# A helical minibinder against a cupin type-2 domain-containing protein

The target was a cupin type-2 domain-containing protein.

Target sequence: MNGYTTNIEEDTLENEDYRRVLYTGEHTQLVLMTLPPGEEIGLETHDEHDQFIRVEEGSAQVVLDKEEVSLGDDDIVIIPAGVEHNVTNTADETDLKLYTLYSPPEHPDGTVHETKQDEDH

Starting binder sequence: SLEEERERIRARIIVLSRRNREIRAQLRAVRESGAGGEERRRLERQHAVVRGQLRPVYPAWMANKRARKAAAARQ

Modelled complex:
């Protein structure tokens, strides 16, 4: 099949892994993320990628350079290339379930990190 | 009510997801150490049980979310 289709709500909610690449195209990459309570992606800058993030379920604090914004269910943020950012699950007990698009792709196709620590391997 | 159902499902997801994460961490530790095949098999059985408990919960959550959105649209 040319192209990619899925139920993104189901996939995002059911995802158990910190990061799971679902689809890698020439110009866009779809990635699922689950952050346990208190987990964060970590402060970073993508000079060559725009990043779309949609929260499917949970509470996120997003830092964009020196500004902060809170996201809940169904909220989105678009992080332009060159903007320093972080995403933190600020909840005490609930996972943050989100999916993201990188334009262009950021991670190797098929990447799965069960935990944040796995991204160092 | 839809909100009461939402909270019951949310509470169940919290408990099961935490349990699942704990078991996955223990499995990683056992696999890395090469320790005990019996302990590994026990953890694998526990993991399968928790995954089986989680499998129906997400469709229920999605159905509840759709119902809440539909109710909100009629207001």
């Amino acid at each position: 099949m040319n192209g990619y289709t899925t139920n993104i709500e189901e996939d995002t909610l059911e995802n158990e892994d910190y990061r799971r690449v679902l689809y890698t195209g020439e110009h866009t990459q779809l990635v699922l993320m689950t952050l346990p309570p208190g987990e964060e992606i970590g402060l970073e800058t993508h000079d060559e990628h725009d990043q779309f993030i949609r929260v499917e379920e949970g509470s996120a604090q997003v830092v964009l350079d020196k500004e902060e914004v809170s996201l809940g269910d169904d909220d989105i943020v678009i992080i332009p290339a060159g903007v320093e950012h972080n995403v933190t699950n600020t909840a005490d007990e609930t996972d943050l379930k989100l999916y993201t698009l990188y334009s262009p792709p950021e991670h190797p196709d098929g990447t799965v990190h069960e935990t944040k620590q796995d991204e160092d391997h | 009510s839809l909100e009461e159902e939402r909270e019951r499902i949310r509470a169940r997801i919290i408990v099961l997801s935490r349990r699942n994460r704990e078991i996955r961490a223990q499995l990683r530790a056992v696999r890395e150490s090469g320790a005990g095949g019996e302990e590994r098999r026990r953890l694998e059985r526990q993991h399968a049980v928790v995954r089986g408990q989680l499998r129906p919960v997400y469709p229920a959550w999605m159905a509840n979310k759709r119902a809440r959105k539909a109710a909100a649209a009629r207001q």

Every structure and every change in binding described here came from prediction, not measurement.

## Basic side chains on the two helices

Step 1 introduced M62->V + K65->Y into the starting binder, the initial baseline. On the binder's second helix, M62 had rested against target E9, E10 and L13, while K65 had formed salt bridges with target E56 and D74. Carrying both mutations, the binder was predicted to be greatly impaired relative to the baseline. No reliable binding arrangement emerged. A shorter nonpolar side chain and a lost positive charge could each have contributed.

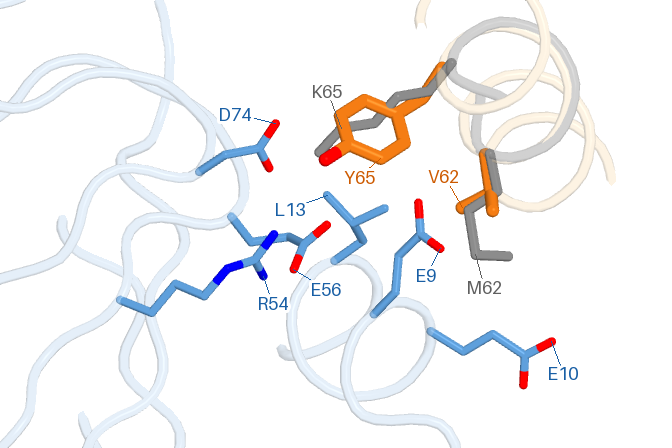
M62->V + K65->Y overlaid on the earlier pose, with old side chains in gray, new ones in orange, and target E9, E10, L13, R54, E56 and D74 in blue. Dashes in these pictures mark polar contacts in a single prediction; a bond that most other predictions lack is treated as absent in the text.

Step 2 combined R21->A + K65->N. On the first helix, R21 had lain against target P36 and paired with D95, while K65 had engaged target E56 and D74. For this variant, predicted affinity declined sharply. The binder could not be placed with confidence, perhaps because each helix had lost a charge that complemented the acidic target surface.

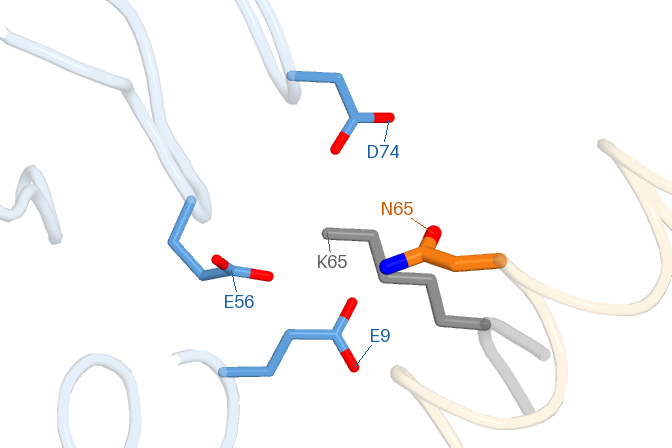
K65->N beside target E9, E56 and D74.

Step 3 made R21->L + R24->M. R21 had contacted target P36 and D95, while R24 had formed salt bridges with target E16, D17 and E114 and a hydrogen bond to the E16 backbone. The variant was predicted to perform far worse than the baseline. Its position on the target was uncertain. Leucine and methionine retained hydrocarbon bulk, suggesting that the charged tip of at least one arginine mattered.

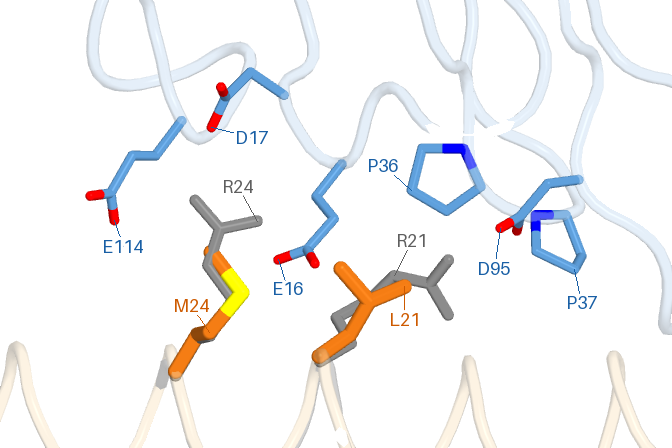
R21->L + R24->M overlaid on the earlier pose, near target E16, D17, P36, D95 and E114.

## Around target E57 and T94

Step 4 introduced R10->E + E22->A on the first helix. R10 had paired with target E57 and touched T94, whereas E22 had no persistent target partner. The predicted effect on binding was favorable, and the variant became the baseline. Neither new residue made a lasting contact, although binder W61 gained packing against target D73 and binder I14 lost it against target T94. These contacts did not readily explain the gain. Alanine's preference for helices may have helped.

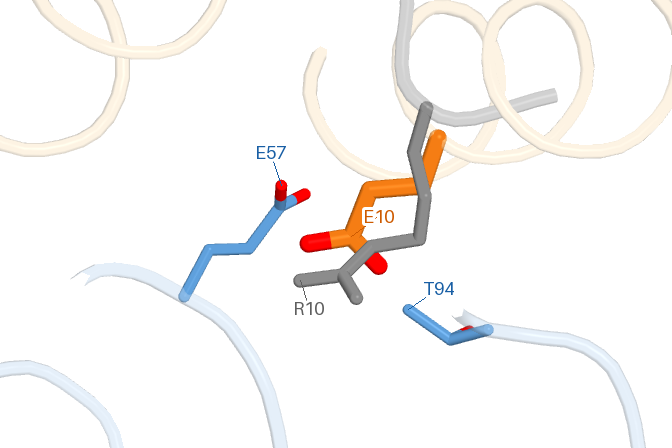
R10->E beside target E57 and T94.

Step 5 made the single mutation I14->R, at a first-helix residue that had packed against target E93. The modelled grip on the target loosened greatly. No dependable pose was found, despite the nearby glutamate. The site may have suited a compact, nonpolar side chain better than another positive charge on an arginine-rich helix.

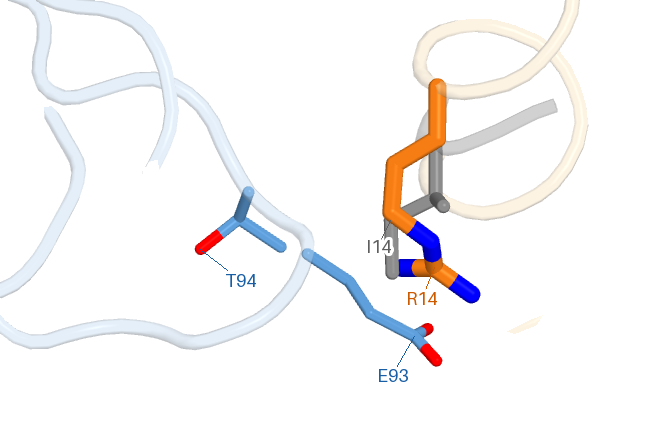
I14->R beside target E93 and T94.

Step 6 combined E10->R + W61->R. Binder E10 had lacked a steady partner, while W61, on the second helix, had lain against target L13, E57 and D73. With this pair, predicted binding improved over the baseline, and both mutations were carried forward. The restored R10 only grazed target T94. R61 kept the packing against target L13 and E57, formed salt bridges with E9, E56, E57 and D73, and hydrogen-bonded to the E56 backbone. A flexible, polar side chain plausibly suited this acidic patch better than tryptophan, although the two mutations were not separated.

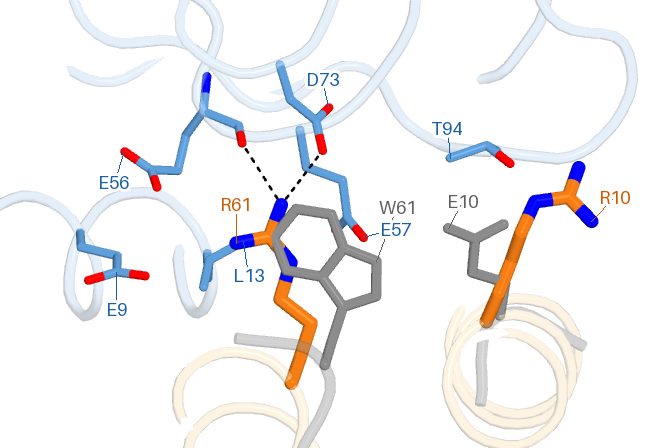
E10->R + W61->R with target E9, L13, E56, E57, D73 and T94.

## Target L13 to D17 and the flanking acidic patches

Step 7 tested R24->K alone. The arginine had packed against target E16, hydrogen-bonded to its backbone and formed salt bridges with E16, D17 and E114. For the lysine variant, computed affinity declined. K24 kept the hydrogen bond and salt bridge to target E16 but lost the other contacts. Charge alone seemed insufficient, probably because arginine's broad guanidinium group could reach several partners that lysine's single amino group could not span.

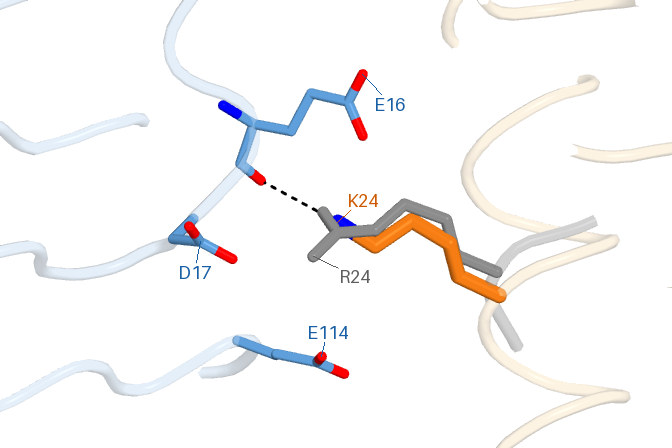
R24->K with target E16, D17 and E114.

Step 8 made R18->P + Y58->N. R18, on the first helix, had paired with target E93, and Y58, on the second, had covered target L13 and E14. Against the target, the variant was predicted to fare far worse than the baseline. P18 made no lasting contact, whereas N58 still touched both partners and added a hydrogen bond to target E14. Proline, lacking a backbone amide hydrogen, may have disturbed the helix, though loss of the aromatic ring could also have counted.

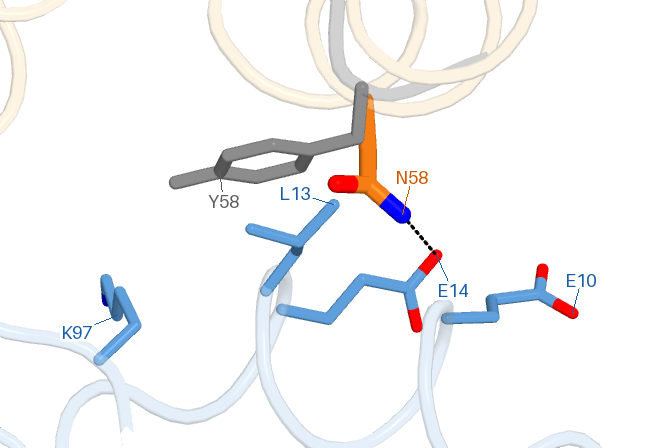
Y58->N with target E10, L13, E14 and K97.

Step 9 introduced I14->Y + R21->L. I14 had touched target E93, and R21 had contacted target P36 and D95. The computed effect on binding was strongly unfavorable. Y14 hydrogen-bonded to target E93 and packed against E93 and T94, but L21 only brushed target D95. The tyrosine's added contacts may have failed to offset the lost salt bridge, or the tyrosine may have carried a cost of its own.

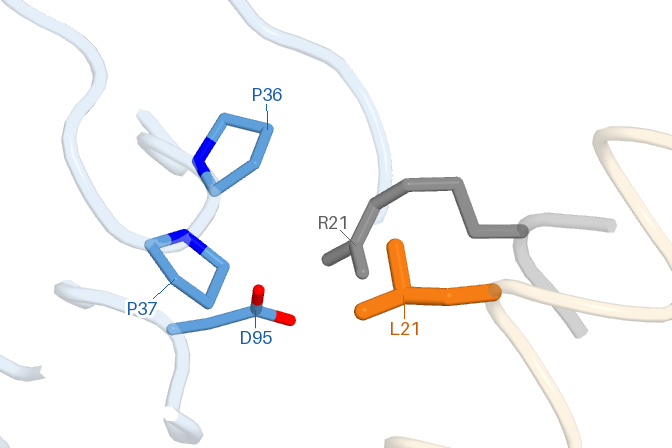
R21->L beside target P36, P37 and D95.

Step 10 combined R24->L + M62->P. R24 had engaged target E16, D17 and E114, and M62 had packed against target E9, E10 and L13. The variant's predicted grip loosened markedly, and no trustworthy complex was obtained. Leucine could not supply the arginine's polar contacts, and proline may have distorted the second helix.

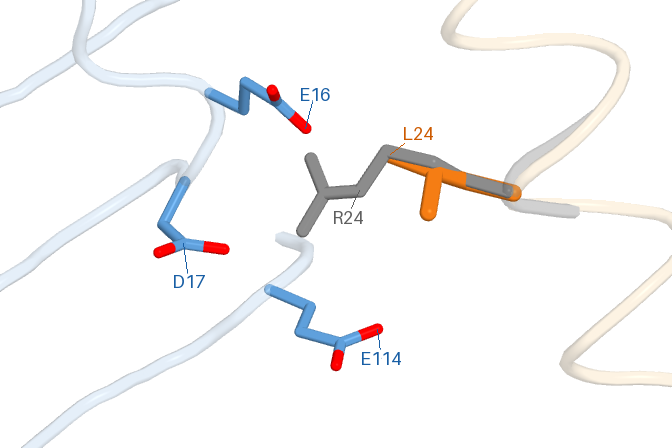
R24->L superimposed on the earlier pose, with target E16, D17 and E114.

Step 11 made R28->Y + R61->K. R28 had paired with target E114, while R61 had reached target E9, E56, E57 and D73. Carrying these mutations, the binder was severely impaired in predicted binding relative to the baseline. Y28 scarcely reached target D118. K61 still lay against target L13 and E57 but kept only the E57 salt bridge. Charge pairing had thinned at two separate sites, and the loss could not be assigned to either alone.

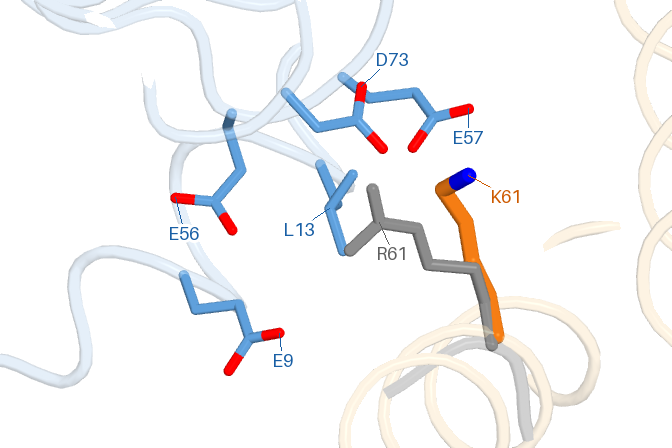
R61->K with target E9, L13, E56, E57 and D73.

## The second helix around binder position 61

Step 12 introduced P59->A, at a second-helix position with no persistent target contact. For this variant, predicted affinity improved, and it became the baseline. A59 made no steady contact either, so the benefit was probably indirect. Replacing proline may have restored a backbone hydrogen bond and steadied the stretch of helix that presented binder Y58, R61 and M62.

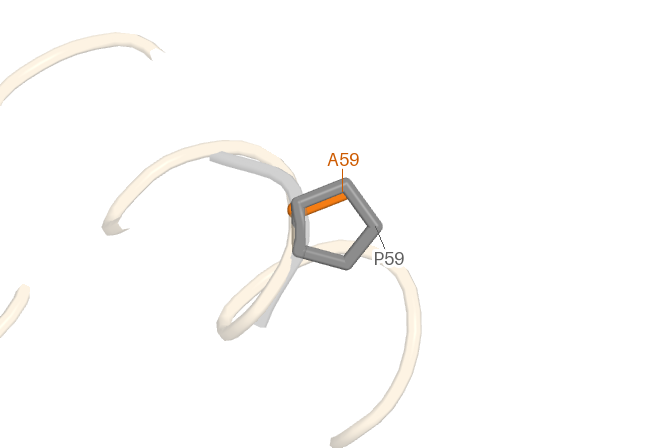
P59->A, with no target residue near enough to be drawn.

Step 13 tested R61->Q, replacing the arginine that had packed against target L13 and E57 and paired with the surrounding acidic residues. The variant was predicted to perform on par with the baseline and was not retained. Q61 kept only the packing against target E57. Elsewhere, binder R10 and I14 settled against target T94, and binder K65 gained a hydrogen bond to the target's E56 backbone. The salt bridges of R61 thus appeared dispensable, perhaps because these other contacts compensated or because exposed ion pairs gained little over contact with water.

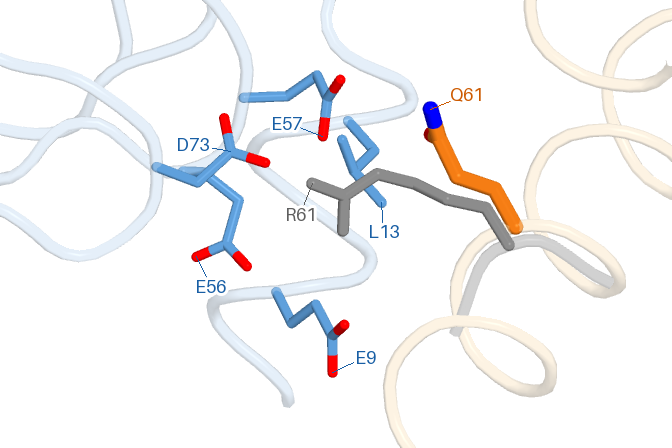
R61->Q with target E9, L13, E56, E57 and D73.

## Contacts with target E93 and E114

Step 14 made R18->Y, at the residue that had formed a salt bridge with target E93. The predicted effect was neutral, and the baseline stayed as it was. Y18 found no regular partner, while binder R21 gained contact with target P37. This salt bridge apparently contributed little, which suggested that the decline in step 8 came from the proline, the change at position 58, or both.

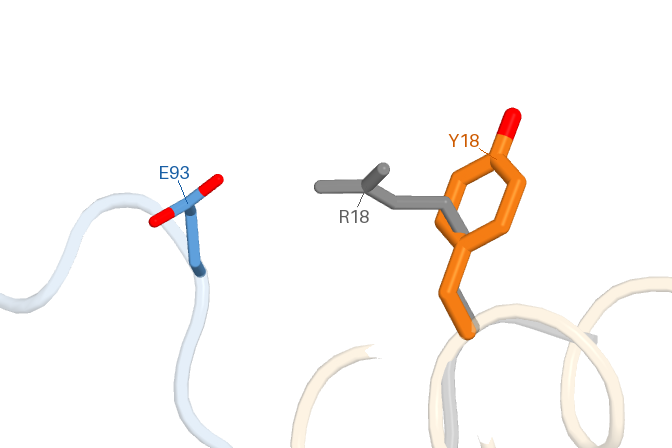
R18->Y beside target E93.

Step 15 combined R24->Y + R31->N on the first helix. In this baseline, R24 had held target E16 and D17, and R31 had supplied the salt bridge to target E114. The modelled grip loosened substantially. The binder shifted, bringing Y24 against target E114, T115 and D118, with a hydrogen bond to D118, and leaving N31 unpaired. Binder N20 and H47 lost their hydrogen bonds to target E16, which instead met binder S17 and R21. The rearrangement was consistent with R24 helping to position the binder around that glutamate.

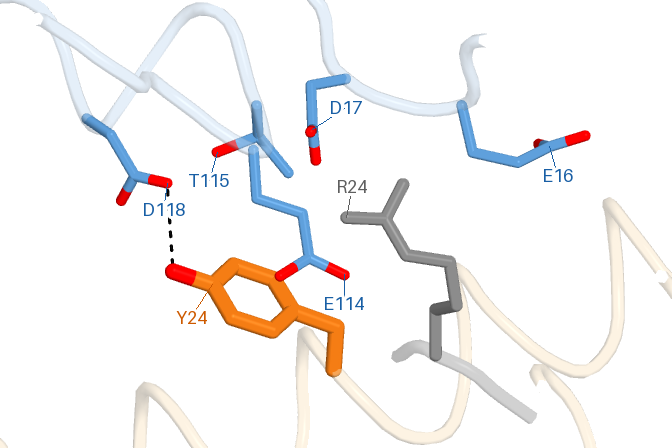
R24->Y with target E16, D17, E114, T115 and D118.

Step 16 introduced R31->K + R61->F. R31 had paired with target E114, and R61 with target E9, E56, E57 and D73. With both mutations, predicted binding was impaired relative to the baseline. K31 made no lasting contact, and F61 kept only the packing against target L13 and E57. Since glutamine had been tolerated at position 61, lost charge there was an incomplete explanation. A nonpolar ring among carboxylates, or the missing bridge to target E114, may have been responsible.

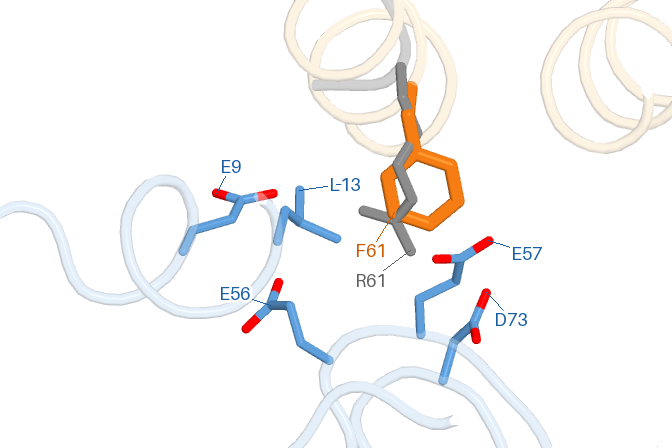
R61->F with target E9, L13, E56, E57 and D73.

## Around target D95 and E16

Step 17 made R21->F + R51->Q. R21 had contacted target P36 and D95, while R51, on the second helix, had packed and paired with target E16. For this variant, computed affinity fell steeply. No convincing pose remained to be inspected, but neither replacement could form a salt bridge, which may have weakened the hold of both helices.

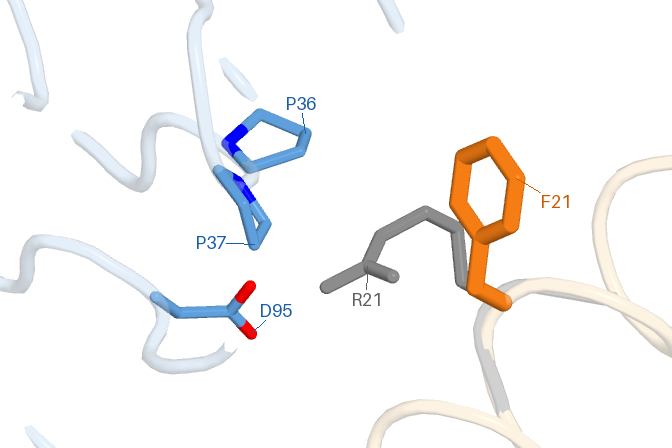
R21->F overlaid on the earlier pose, beside target P36, P37 and D95.

Step 18 combined R21->M + K65->R. R21 had engaged target P36 and D95, and K65 had paired with target E56 and D74, close to the like-charged target R54. The variant was predicted to perform much worse than the baseline. In a displaced pose, M21 only skimmed target E16 and E114, and binder R24 lost its hydrogen bond to the target's E16 backbone. R65 formed salt bridges with target E9, E56 and E57. Either the loss of R21 or the pull of these new partners could have moved the binder.

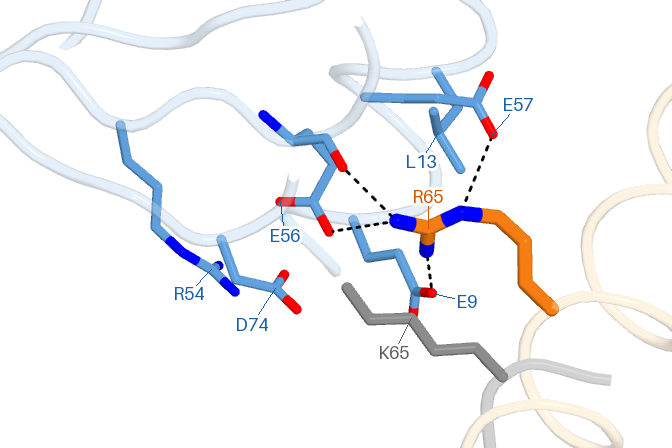
K65->R with target E9, L13, R54, E56, E57 and D74.

Step 19 introduced R24->A + R31->K. R24 had contacted target E16 and D17, and R31 had paired with target E114. The predicted effect on binding was strongly unfavorable. The pose shifted, with A24 resting against target E114 and K31 lacking a steady partner. As in step 15, binder N20 and H47 lost their hydrogen bonds to target E16, suggesting that one or both arginines supported this wider network.

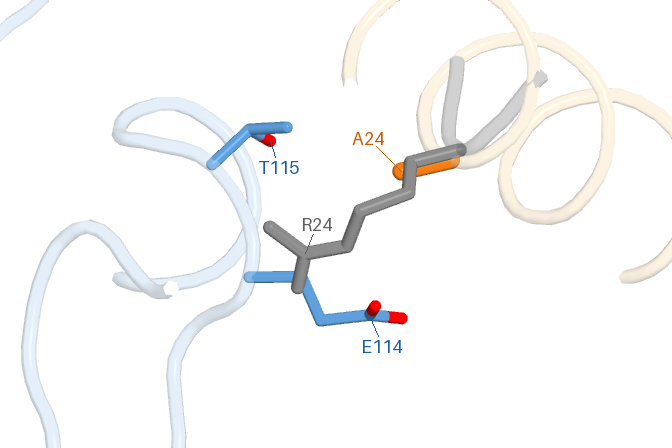
R24->A with target E114 and T115, the earlier binder overlaid on the new pose.

## What the target favored

The best design came from step 12 and differed from the start by E22->A + P59->A + W61->R, position 10 having returned to arginine. It was predicted to bind far better than the starting binder, with a confidently modelled interface.

Final binder sequence: SLEEERERIRARIIVLSRRNRAIRAQLRAVRESGAGGEERRRLERQHAVVRGQLRPVYAARMANKRARKAAAARQ

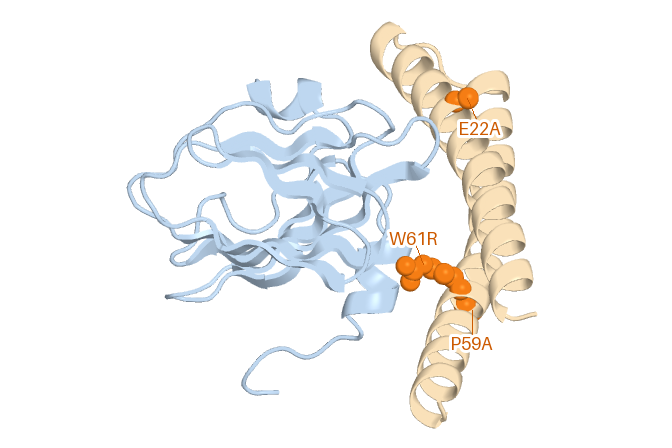
The final complex, with the target in pale blue, the binder in pale orange and the side chains that differ from the start as orange spheres.

The predictions favored two regular helices presenting basic side chains to an acidic surface. The clearest preference was for arginine at binder position 24, facing target E16 and D17, where even lysine fell short. Binder N20, H47 and R51 completed the network around target E16. Arginine also appeared favored at position 21, against target P36 and D95, and at position 31, near target E114, although both were only ever replaced alongside another mutation.

On the second helix, the favored design kept Y58 and M62 packed around target L13, and K65 paired with target E56 and D74, again on evidence from paired mutations. Position 61 did about equally well with arginine or glutamine, and position 59 did better with alanine than proline despite making no steady contact. On the first helix, position 18 tolerated tyrosine, while position 14 strongly preferred isoleucine to arginine.

The predictions argued against prolines within the helices, nonpolar or aromatic replacements for binder R21 and R24, and treating lysine as interchangeable with arginine. They favored positive charge in specific places, and added contacts alone were no guarantee of better predicted binding.